# Reshaping a nanobody's interface with a BLUF domain protein

The target is a BLUF domain-containing protein from Brevundimonas.

Target sequence: MLYRVIYAAEALGATGTSVLSLAQILGVSERNNARDEITSRMLIHAGQVLQAAEGQRGDLDRLQKRLMADPRLGDLRILSDRPIISRSFTETMGLRRLSRGVADAVLAGRPLWELSPSQAEALLDDSSQPLSAVA

Starting nanobody, numbered sequentially along the chain: EVQLVESGGGLVQPGGSLRLSCTTSTSLSNIVMNGWYRQAPGKQRELVASITSDGTTAYADSMKGRFTISRDNARNTVFLEMNNLTTEDTAVYYCNAKVLESPTYMSSYWGQGTQVTVSS

Co-folded model of the target and the binder:
Amino acid sequence: MLYRVIYAAEALGATGTSVLSLAQILGVSERNNARDEITSRMLIHAGQVLQAAEGQRGDLDRLQKRLMADPRLGDLRILSDRPIISRSFTETMGLRRLSRGVADAVLAGRPLWELSPSQAEALLDDSSQPLSAVA
Amino acid sequence: EVQLVESGGGLVQPGGSLRLSCTTSTSLSNIVMNGWYRQAPGKQRELVASITSDGTTAYADSMKGRFTISRDNARNTVFLEMNNLTTEDTAVYYCNAKVLESPTYMSSYWGQGTQVTVSS
């Protein structure tokens, strides 16, 4: 059975100066995600990370343990953990950044971890700019 | 909720050594992971070393072989032994503790920092 888990965390250390640096720190698990058949999408905003990950329960539980033990992450929260019928993401780590307009409209200065599960899913599904063009 | 107090910083010559201490207001058995971070002027805070409750350690590549992190459960204290210091090690050093507050929330607590200055 497939599940989707949504995490929010503060990125510690070499944070916030570029999307690629944050992705390298937090996305060192890209190799782990490919091995564990996890698909995911990550939003990065103001040194904060919002990530949805999809996979089997055992694989997602291992991911969660890795994230909670990662010294580069602080104040990690699970916003949602629910069963799904099919994957929404094709990538092992799809990197996104919020456009300034979307960030202002949706967040209004609030941190990503204050998002409701439905708000977090909406942001991860649609309105984010692909970060591959920034690399 | 958890308070951390760093000590042991100061002025040292290149090639010298220091031991930093971080005393916690809670038993170390309540802490999932401790870490030492540093921030030099004009730079971002970076990981130096971490240690889990089961004693597994990790170090940033530039610190390997020079720095050692350890825990003393009886004293509720985390240490960072720093050897062969260079001017590039000059920074404020911060202690960190990660606590599992609930099955869905892992918090991170910080001390106020202790200054380490390496100068000839």
């Amino acid at each position: 059975m497939l599940y989707r888990v949504i995490y929010a965390a503060e990125a510690l250390g070499a944070t916030g100066t570029s999307v690629l640096s944050l992705a390298q720190i937090l996305g060192v698990s890209e190799r782990n995600n490919a091995r564990d058949e996890i698909t995911s999408r990550m939003l990065i905003h103001a040194g904060q990370v919002l990530q949805a990950a999809e996979g089997q329960r055992g694989d997602l539980d291992r991911l969660q343990k890795r994230l909670m033990a990662d010294p580069r992450l602080g104040d990690l929260r699970i916003l949602s953990d629910r069963p799904i019928i099919s994957r929404s993401f094709t990538e092992t780590m799809g990197l996104r950044r919020l456009s300034r307009g979307v960030a202002d409209a949706v967040l209004a200065g609030r941190p990503l971890w204050e998002l409701s599960p439905s708000q977090a899913e909406a942001l991860l599904d649609d309105s984010s700019q692909p970060l591959s063009a920034v690399a | 909720e958890v308070q951390l107090v760093e000590s042991g910083g100061g002025l040292v010559q290149p090639g010298g050594s220091l031991r930093l201490s971080c005393t916690t207001s809670t038993s170390l058995s309540n802490i999932v992971m401790n870490g030492w971070y540093r921030q030099a002027p004009g730079k971002q805070r970076e990981l130096v070393a971490s240690i889990t409750s089961d004693g597994t350690t990790a170090y940033a590549d530039s610190m390997k072989g020079r720095f050692t992190i350890s825990r003393d459960n009886a004293r509720n204290t985390v240490f960072l032994e720093m050897n062969n210091l260079t001017t590039e090690d000059t920074a404020v050093y911060y202690c960190n503790a990660k606590v599992l507050e609930s099955p869905t929330y892992m918090s991170s607590y910080w001390g106020q920092g202790t200054q380490v200055t390496v100068s000839s």

Every structure and binding outcome here is an in silico prediction from a model, not a measurement.

## Trial 1

Two replacements in the nanobody's CDR3, Thr104 to Arg and Met106 to Trp, are predicted to boost binding over the starting design. Like threonine, Arg104 rests against target Ile78 and pairs with it backbone to backbone. Trp106 keeps the backbone hydrogen bond to target Leu76 and the contact with Met68, while its larger ring also reaches Gln64, Leu76 and Ile78.

The pose shifts, costing framework Tyr37 its contact with target Leu12 and its hydrogen bond to the Pro71 backbone. Wider nonpolar coverage may outweigh these losses, although neither replacement is tested alone. This design becomes the template, the running best on which further replacements are made.

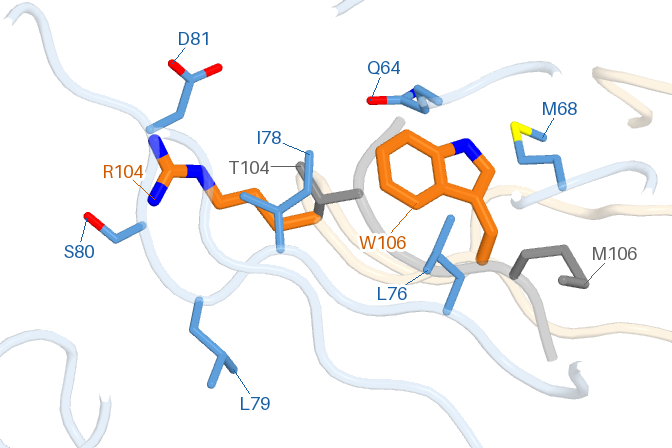
Thr104 to Arg and Met106 to Trp near target Gln64, Met68, Leu76 and Ile78, with old side chains in gray, new ones in orange and target residues in blue. Each close-up shows one of several predicted models, with close polar atoms joined by dashes; the text goes by what most predictions agree on, which may be fewer bonds.

## Trial 2

Changing Met33 to Glu in CDR1 is strongly disfavored by the calculation. In the template, the methionine lies against Met68 and Ala69 on a target helix, whereas the variant cannot be placed with confidence. A carboxylate probably fits poorly here because it would give up water without finding a partner on these nonpolar side chains. Met33 stays.

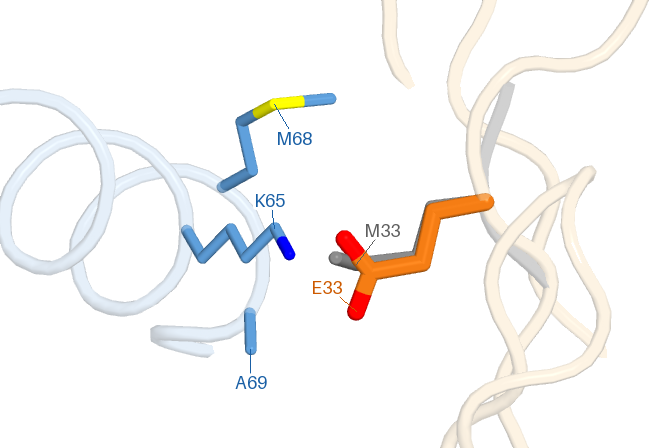
Met33 to Glu beside target Lys65, Met68 and Ala69, with the variant laid onto the template's pose.

## Trial 3

With Arg104 to Asn and Tyr105 to Leu in CDR3, predicted affinity decreases sharply. No reliable pose emerges, so only the old contacts offer clues. Arg104 sits against target Ile78, while Tyr105 lies along Asp75 and Arg77 on the same target strand and hydrogen-bonds to Asp75. Leucine has no hydroxyl for such a bond, but the shorter side chain at 104 could also contribute. Both replacements are dropped.

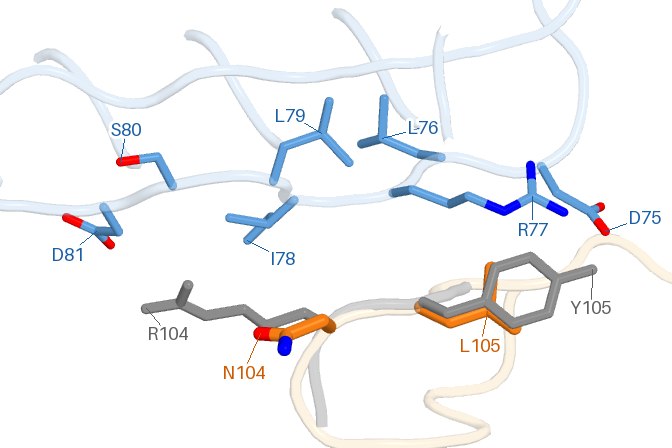
Arg104 to Asn and Tyr105 to Leu along the target strand from Asp75 to Asp81.

## Trial 4

Tyr105 to Asp, on its own, is computed to be highly unfavorable, and the model finds no trustworthy binding position. Aspartate might seem a good partner for target Arg77, but it would also bring a negative charge near target Asp75. It also lacks the broad ring that covers both residues. The template keeps its tyrosine.

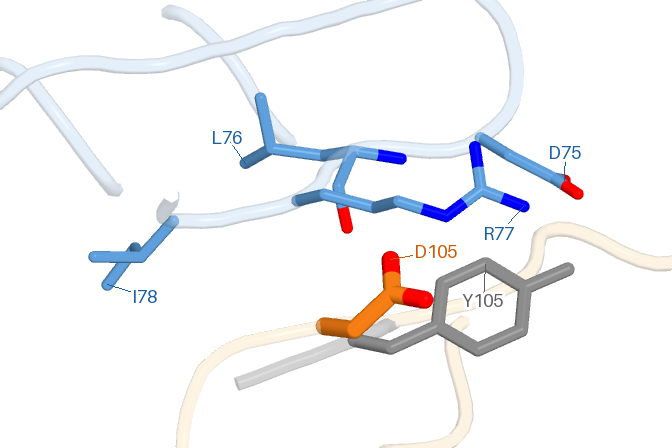
Tyr105 to Asp near target Asp75 and Arg77, with the variant superimposed on the template's pose.

## Trial 5

The modelled interface deteriorates when Tyr105 to Met is tried. Methionine still leans on target Arg77, but both the packing and the hydrogen bond with Asp75 disappear. A flexible nonpolar chain apparently does only part of the job of a ring with a polar tip, and the replacement is set aside.

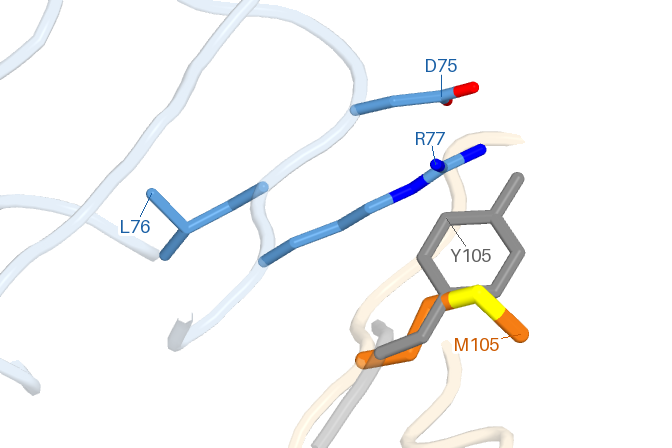
Tyr105 to Met next to target Asp75, Leu76 and Arg77.

## Trial 6

Pairing Arg104 to Ile with Ser108 to His is predicted to diminish binding greatly. The template's Ser108, further along CDR3, nestles against target Gly74 and makes a backbone hydrogen bond with Asp75. Histidine might crowd that close approach, and branched isoleucine might disturb the pairing with target Ile78. The variant's placement is too uncertain to tell, and the template is unchanged.

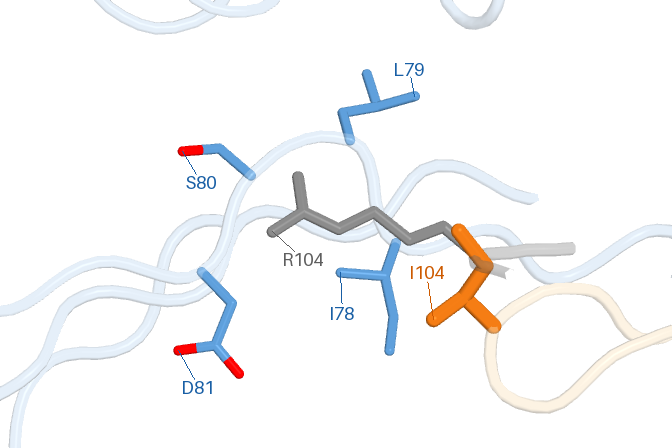
Arg104 to Ile beside target Ile78, Leu79, Ser80 and Asp81.

## Trial 7

The calculation heavily disfavors Arg104 to Thr together with Tyr105 to Ser, yielding no dependable pose. Threonine already paired with target Ile78 in the starting design, so suspicion falls mainly on position 105. Serine retains a hydroxyl but is probably too short to span target Asp75 and Arg77 as tyrosine does. Neither replacement is kept.

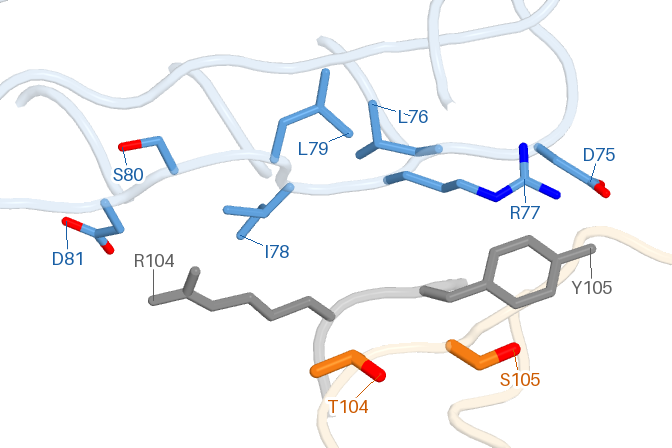
Arg104 to Thr and Tyr105 to Ser along target Asp75 to Asp81, with the variant laid onto the template's pose.

## Trial 8

Tyr105 to Pro brings a large decrease in predicted affinity, and the model cannot settle on a complex. Proline removes the aromatic ring that meets target Asp75 and Arg77. It also constrains the backbone between nanobody residues 104 and 106, which may spoil their strand-like pairing with target Ile78 and Leu76. Tyr105 remains.

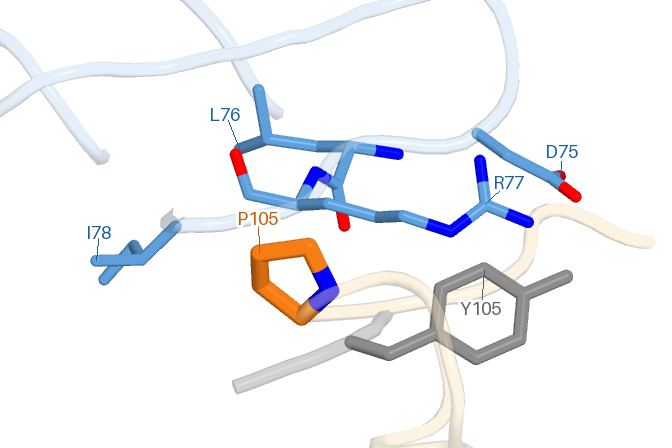
Tyr105 to Pro near target Asp75 to Ile78, with the variant overlaid on the template's pose.

## Trial 9

Back in CDR1, Met33 to Ile is computed to be unfavorable. Isoleucine holds on to target Ala69 but loses Met68. Both the old and new side chains are nonpolar, so methionine's longer, unbranched shape is the likely difference. The template retains Met33.

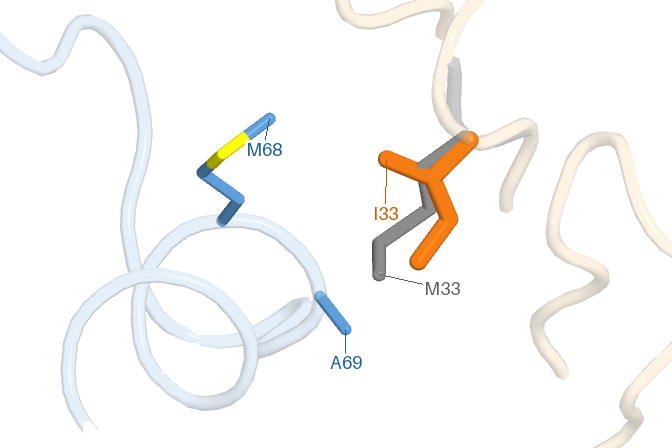
Met33 to Ile beside target Met68 and Ala69, with the template laid onto the variant's pose.

## Trial 10

Ser108 to Thr leaves predicted binding essentially unchanged. The backbone hydrogen bond with target Asp75 survives, while the packing against Gly74 is lost. That packing seems to matter little when the side chain stays small and the hydrogen bond holds. With no clear gain, the template keeps serine.

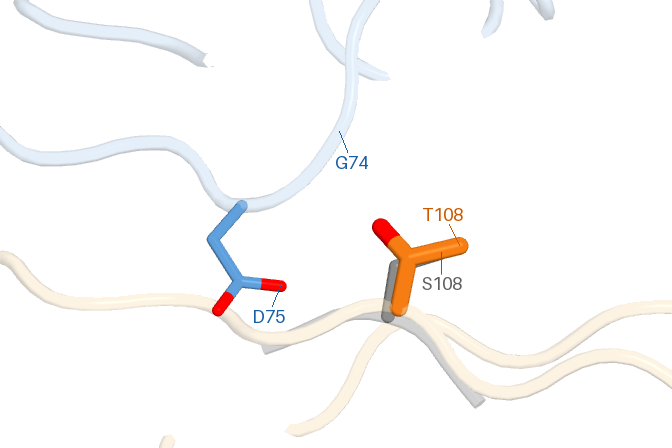
Ser108 to Thr next to target Gly74 and Asp75.

## Trial 11

Combining Arg104 to Lys and Tyr105 to Trp is predicted to diminish binding. Lys104 preserves arginine's charge, its contact with target Ile78 and the backbone pairing. Trp105 still covers target Asp75 and Arg77 but makes no hydrogen bond to Asp75. That loss is a plausible cause, in line with the Met105 result, although the lysine's share is not isolated. The pair is discarded.

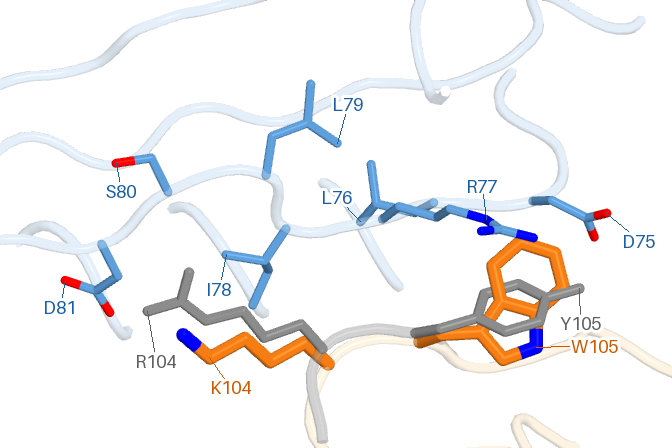
Arg104 to Lys and Tyr105 to Trp along target residues Asp75 to Asp81.

## Trial 12

The single replacement Trp106 to Arg produces a large increase in predicted affinity. Arginine gives up the ring's packing against target Gln64, Leu76 and Ile78, while keeping the Met68 contact and the backbone pairing with Leu76. Its side chain now hydrogen-bonds to the backbone of target Met68, Asp70, Leu73 and Gly74.

Here the target's helix ends and turns toward the strand. Such turns often expose carbonyl oxygens, which suit arginine's hydrogen-bond donors and may explain the gain. The pose also shifts: nanobody Met33 returns to target Pro71, and Tyr37 recovers its Leu12 contact and its bond to the Pro71 backbone. This variant becomes the template.

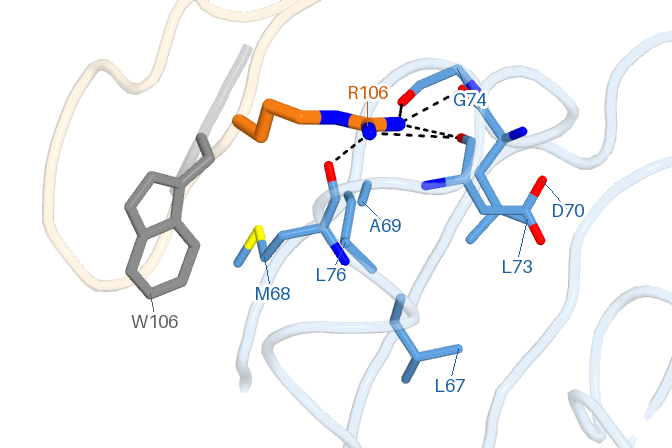
Trp106 to Arg among target Met68, Asp70, Leu73, Gly74 and Leu76.

## Trial 13

Val32 to Ile in CDR1, together with Arg106 to Trp, makes the modelled interface deteriorate markedly. Ile32 reaches target Met68, where valine had no consistent contact. Trp106 regains its broad packing but forfeits arginine's hydrogen bonds to the target's turn.

In the shifted pose, nanobody Tyr37 moves to target Ala69, losing Leu12 and its bond to Pro71, and Met33 also leaves Pro71. This largely undoes the previous trial, so the tryptophan is the likelier cause. The Arg106 template stands.

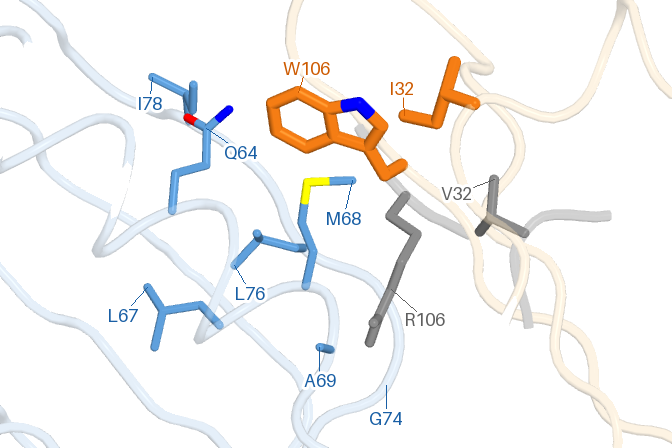
Val32 to Ile and Arg106 to Trp near target Gln64, Met68, Ala69, Leu76 and Ile78.

## Trial 14

Arg104 to Ile with Ser108 to Arg is disfavored by the calculation. The nanobody adopts a different pose, in which Ile104 lies against target Asp75 and Arg77 instead of pairing with Ile78. Arg108 only grazes target Asp75, without serine's backbone hydrogen bond or Gly74 contact. Opposite charges alone do not ensure a salt bridge, and either replacement could have displaced the loop. Neither is adopted.

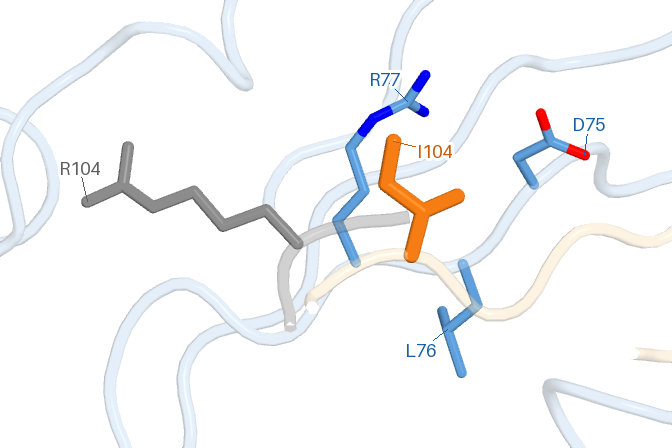
Arg104 to Ile near target Asp75, Leu76 and Arg77, with the template laid onto the variant's pose.

## Trial 15

Predicted affinity decreases steeply with Arg106 to Met and Ser108 to Arg, and no credible pose is found. Methionine fitted at 106 in the starting design, but its side chain cannot supply arginine's hydrogen bonds to the target backbone. A bulky residue at 108, close to target Gly74, may compound that loss. The template stays as it is.

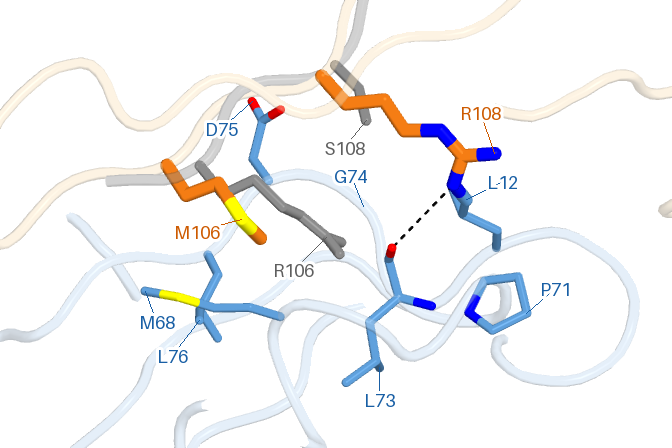
Arg106 to Met and Ser108 to Arg near target Met68, Leu73, Gly74, Asp75 and Leu76.

## Trial 16

Leu100 to Arg and Ser108 to Thr, both in CDR3, are computed to be very unfavorable. Leu100 has no steady target contact in this template, and arginine merely brushes target Gln64 and Met68. Thr108 keeps the backbone bond with target Asp75, while nanobody Arg106 gains contact with Leu76 but loses its bond to the Asp70 backbone.

Since Thr108 was neutral in an earlier template, Arg100 is the stronger suspect, though these modest contact changes do not explain so large a decline. Both replacements are left behind.

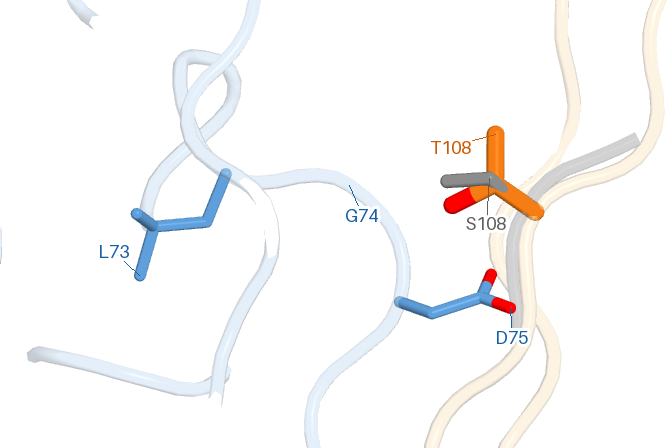
Ser108 to Thr beside target Leu73, Gly74 and Asp75.

## Trial 17

The modelled interface improves with Arg106 to Ser and Ser107 to Lys in CDR3. Ser106 still touches target Met68, hydrogen-bonds to its backbone and pairs with Leu76, but loses arginine's bonds to Asp70, Leu73 and Gly74. Lys107 forms a salt bridge with target Asp75, which the old serine scarcely reached.

Nearby, nanobody Lys98 leaves target Pro71 and gains hydrogen bonds to the backbone of Asp70 and Gly74, and Val32 meets target Ala69. Lys98 thus appears to take over part of arginine's role, while the salt bridge adds a new attachment. Neither replacement can be credited alone, and both are carried forward.

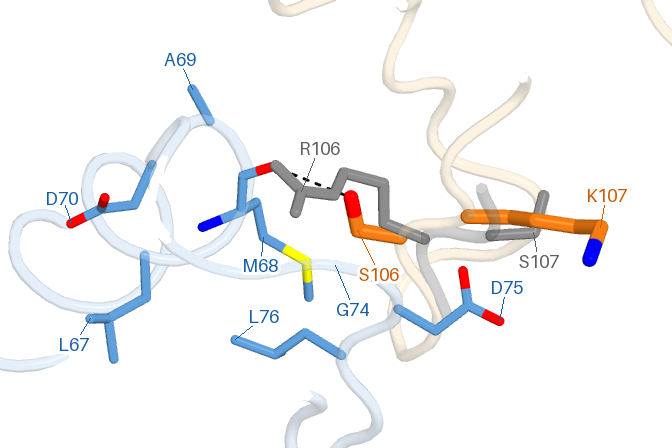
Arg106 to Ser and Ser107 to Lys near target Met68, Asp70, Gly74, Asp75 and Leu76.

## The resulting design

The best design overall comes from trial 17 and differs from the start by Thr104 to Arg, Met106 to Ser and Ser107 to Lys. Its interface is modelled with confidence, and its predicted binding is far stronger than that of the starting nanobody.

Final sequence: EVQLVESGGGLVQPGGSLRLSCTTSTSLSNIVMNGWYRQAPGKQRELVASITSDGTTAYADSMKGRFTISRDNARNTVFLEMNNLTTEDTAVYYCNAKVLESPRYSKSYWGQGTQVTVSS

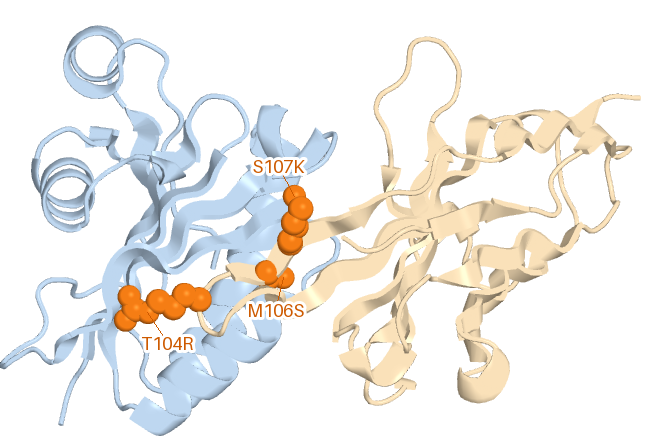
The whole final complex, with the target in pale blue, the nanobody in pale orange and side chains that differ from the start as orange spheres.

## What this target wants from a binder

The predictions favor a CDR3 that runs along the target strand from Gly74 to Ile78, held by backbone hydrogen bonds at nanobody positions 104, 106 and 108. Tyrosine is preferred at 105, where it covers and hydrogen-bonds to target Asp75 and Arg77. Every variant that replaces it fares worse. Lysine at 107 offers Asp75 a salt bridge, and a small serine or threonine suits 108. Arginine is carried at 104, though its own contribution is never isolated.

At the target's turn from Met68 to Gly74, the calculation favors donors to the backbone over wider nonpolar coverage. Arg106 can supply them, as can Ser106 working with Lys98 in the design that also carries Lys107. Around this polar center, nanobody Met33, Leu47 and Ser50 meet target Pro71, Val32 and Met33 cover Ala69, and Leu100 touches Met68. Framework Tyr37 and Trp110 lie against target Leu12, with Tyr37 also bonding to the Pro71 backbone.

The predictions argue against glutamate or isoleucine at 33 and against giving up Tyr105, especially for aspartate or proline. Bulky residues at 108, isoleucine at 104 and arginine at 100 also warrant caution, although each is tested only alongside another replacement.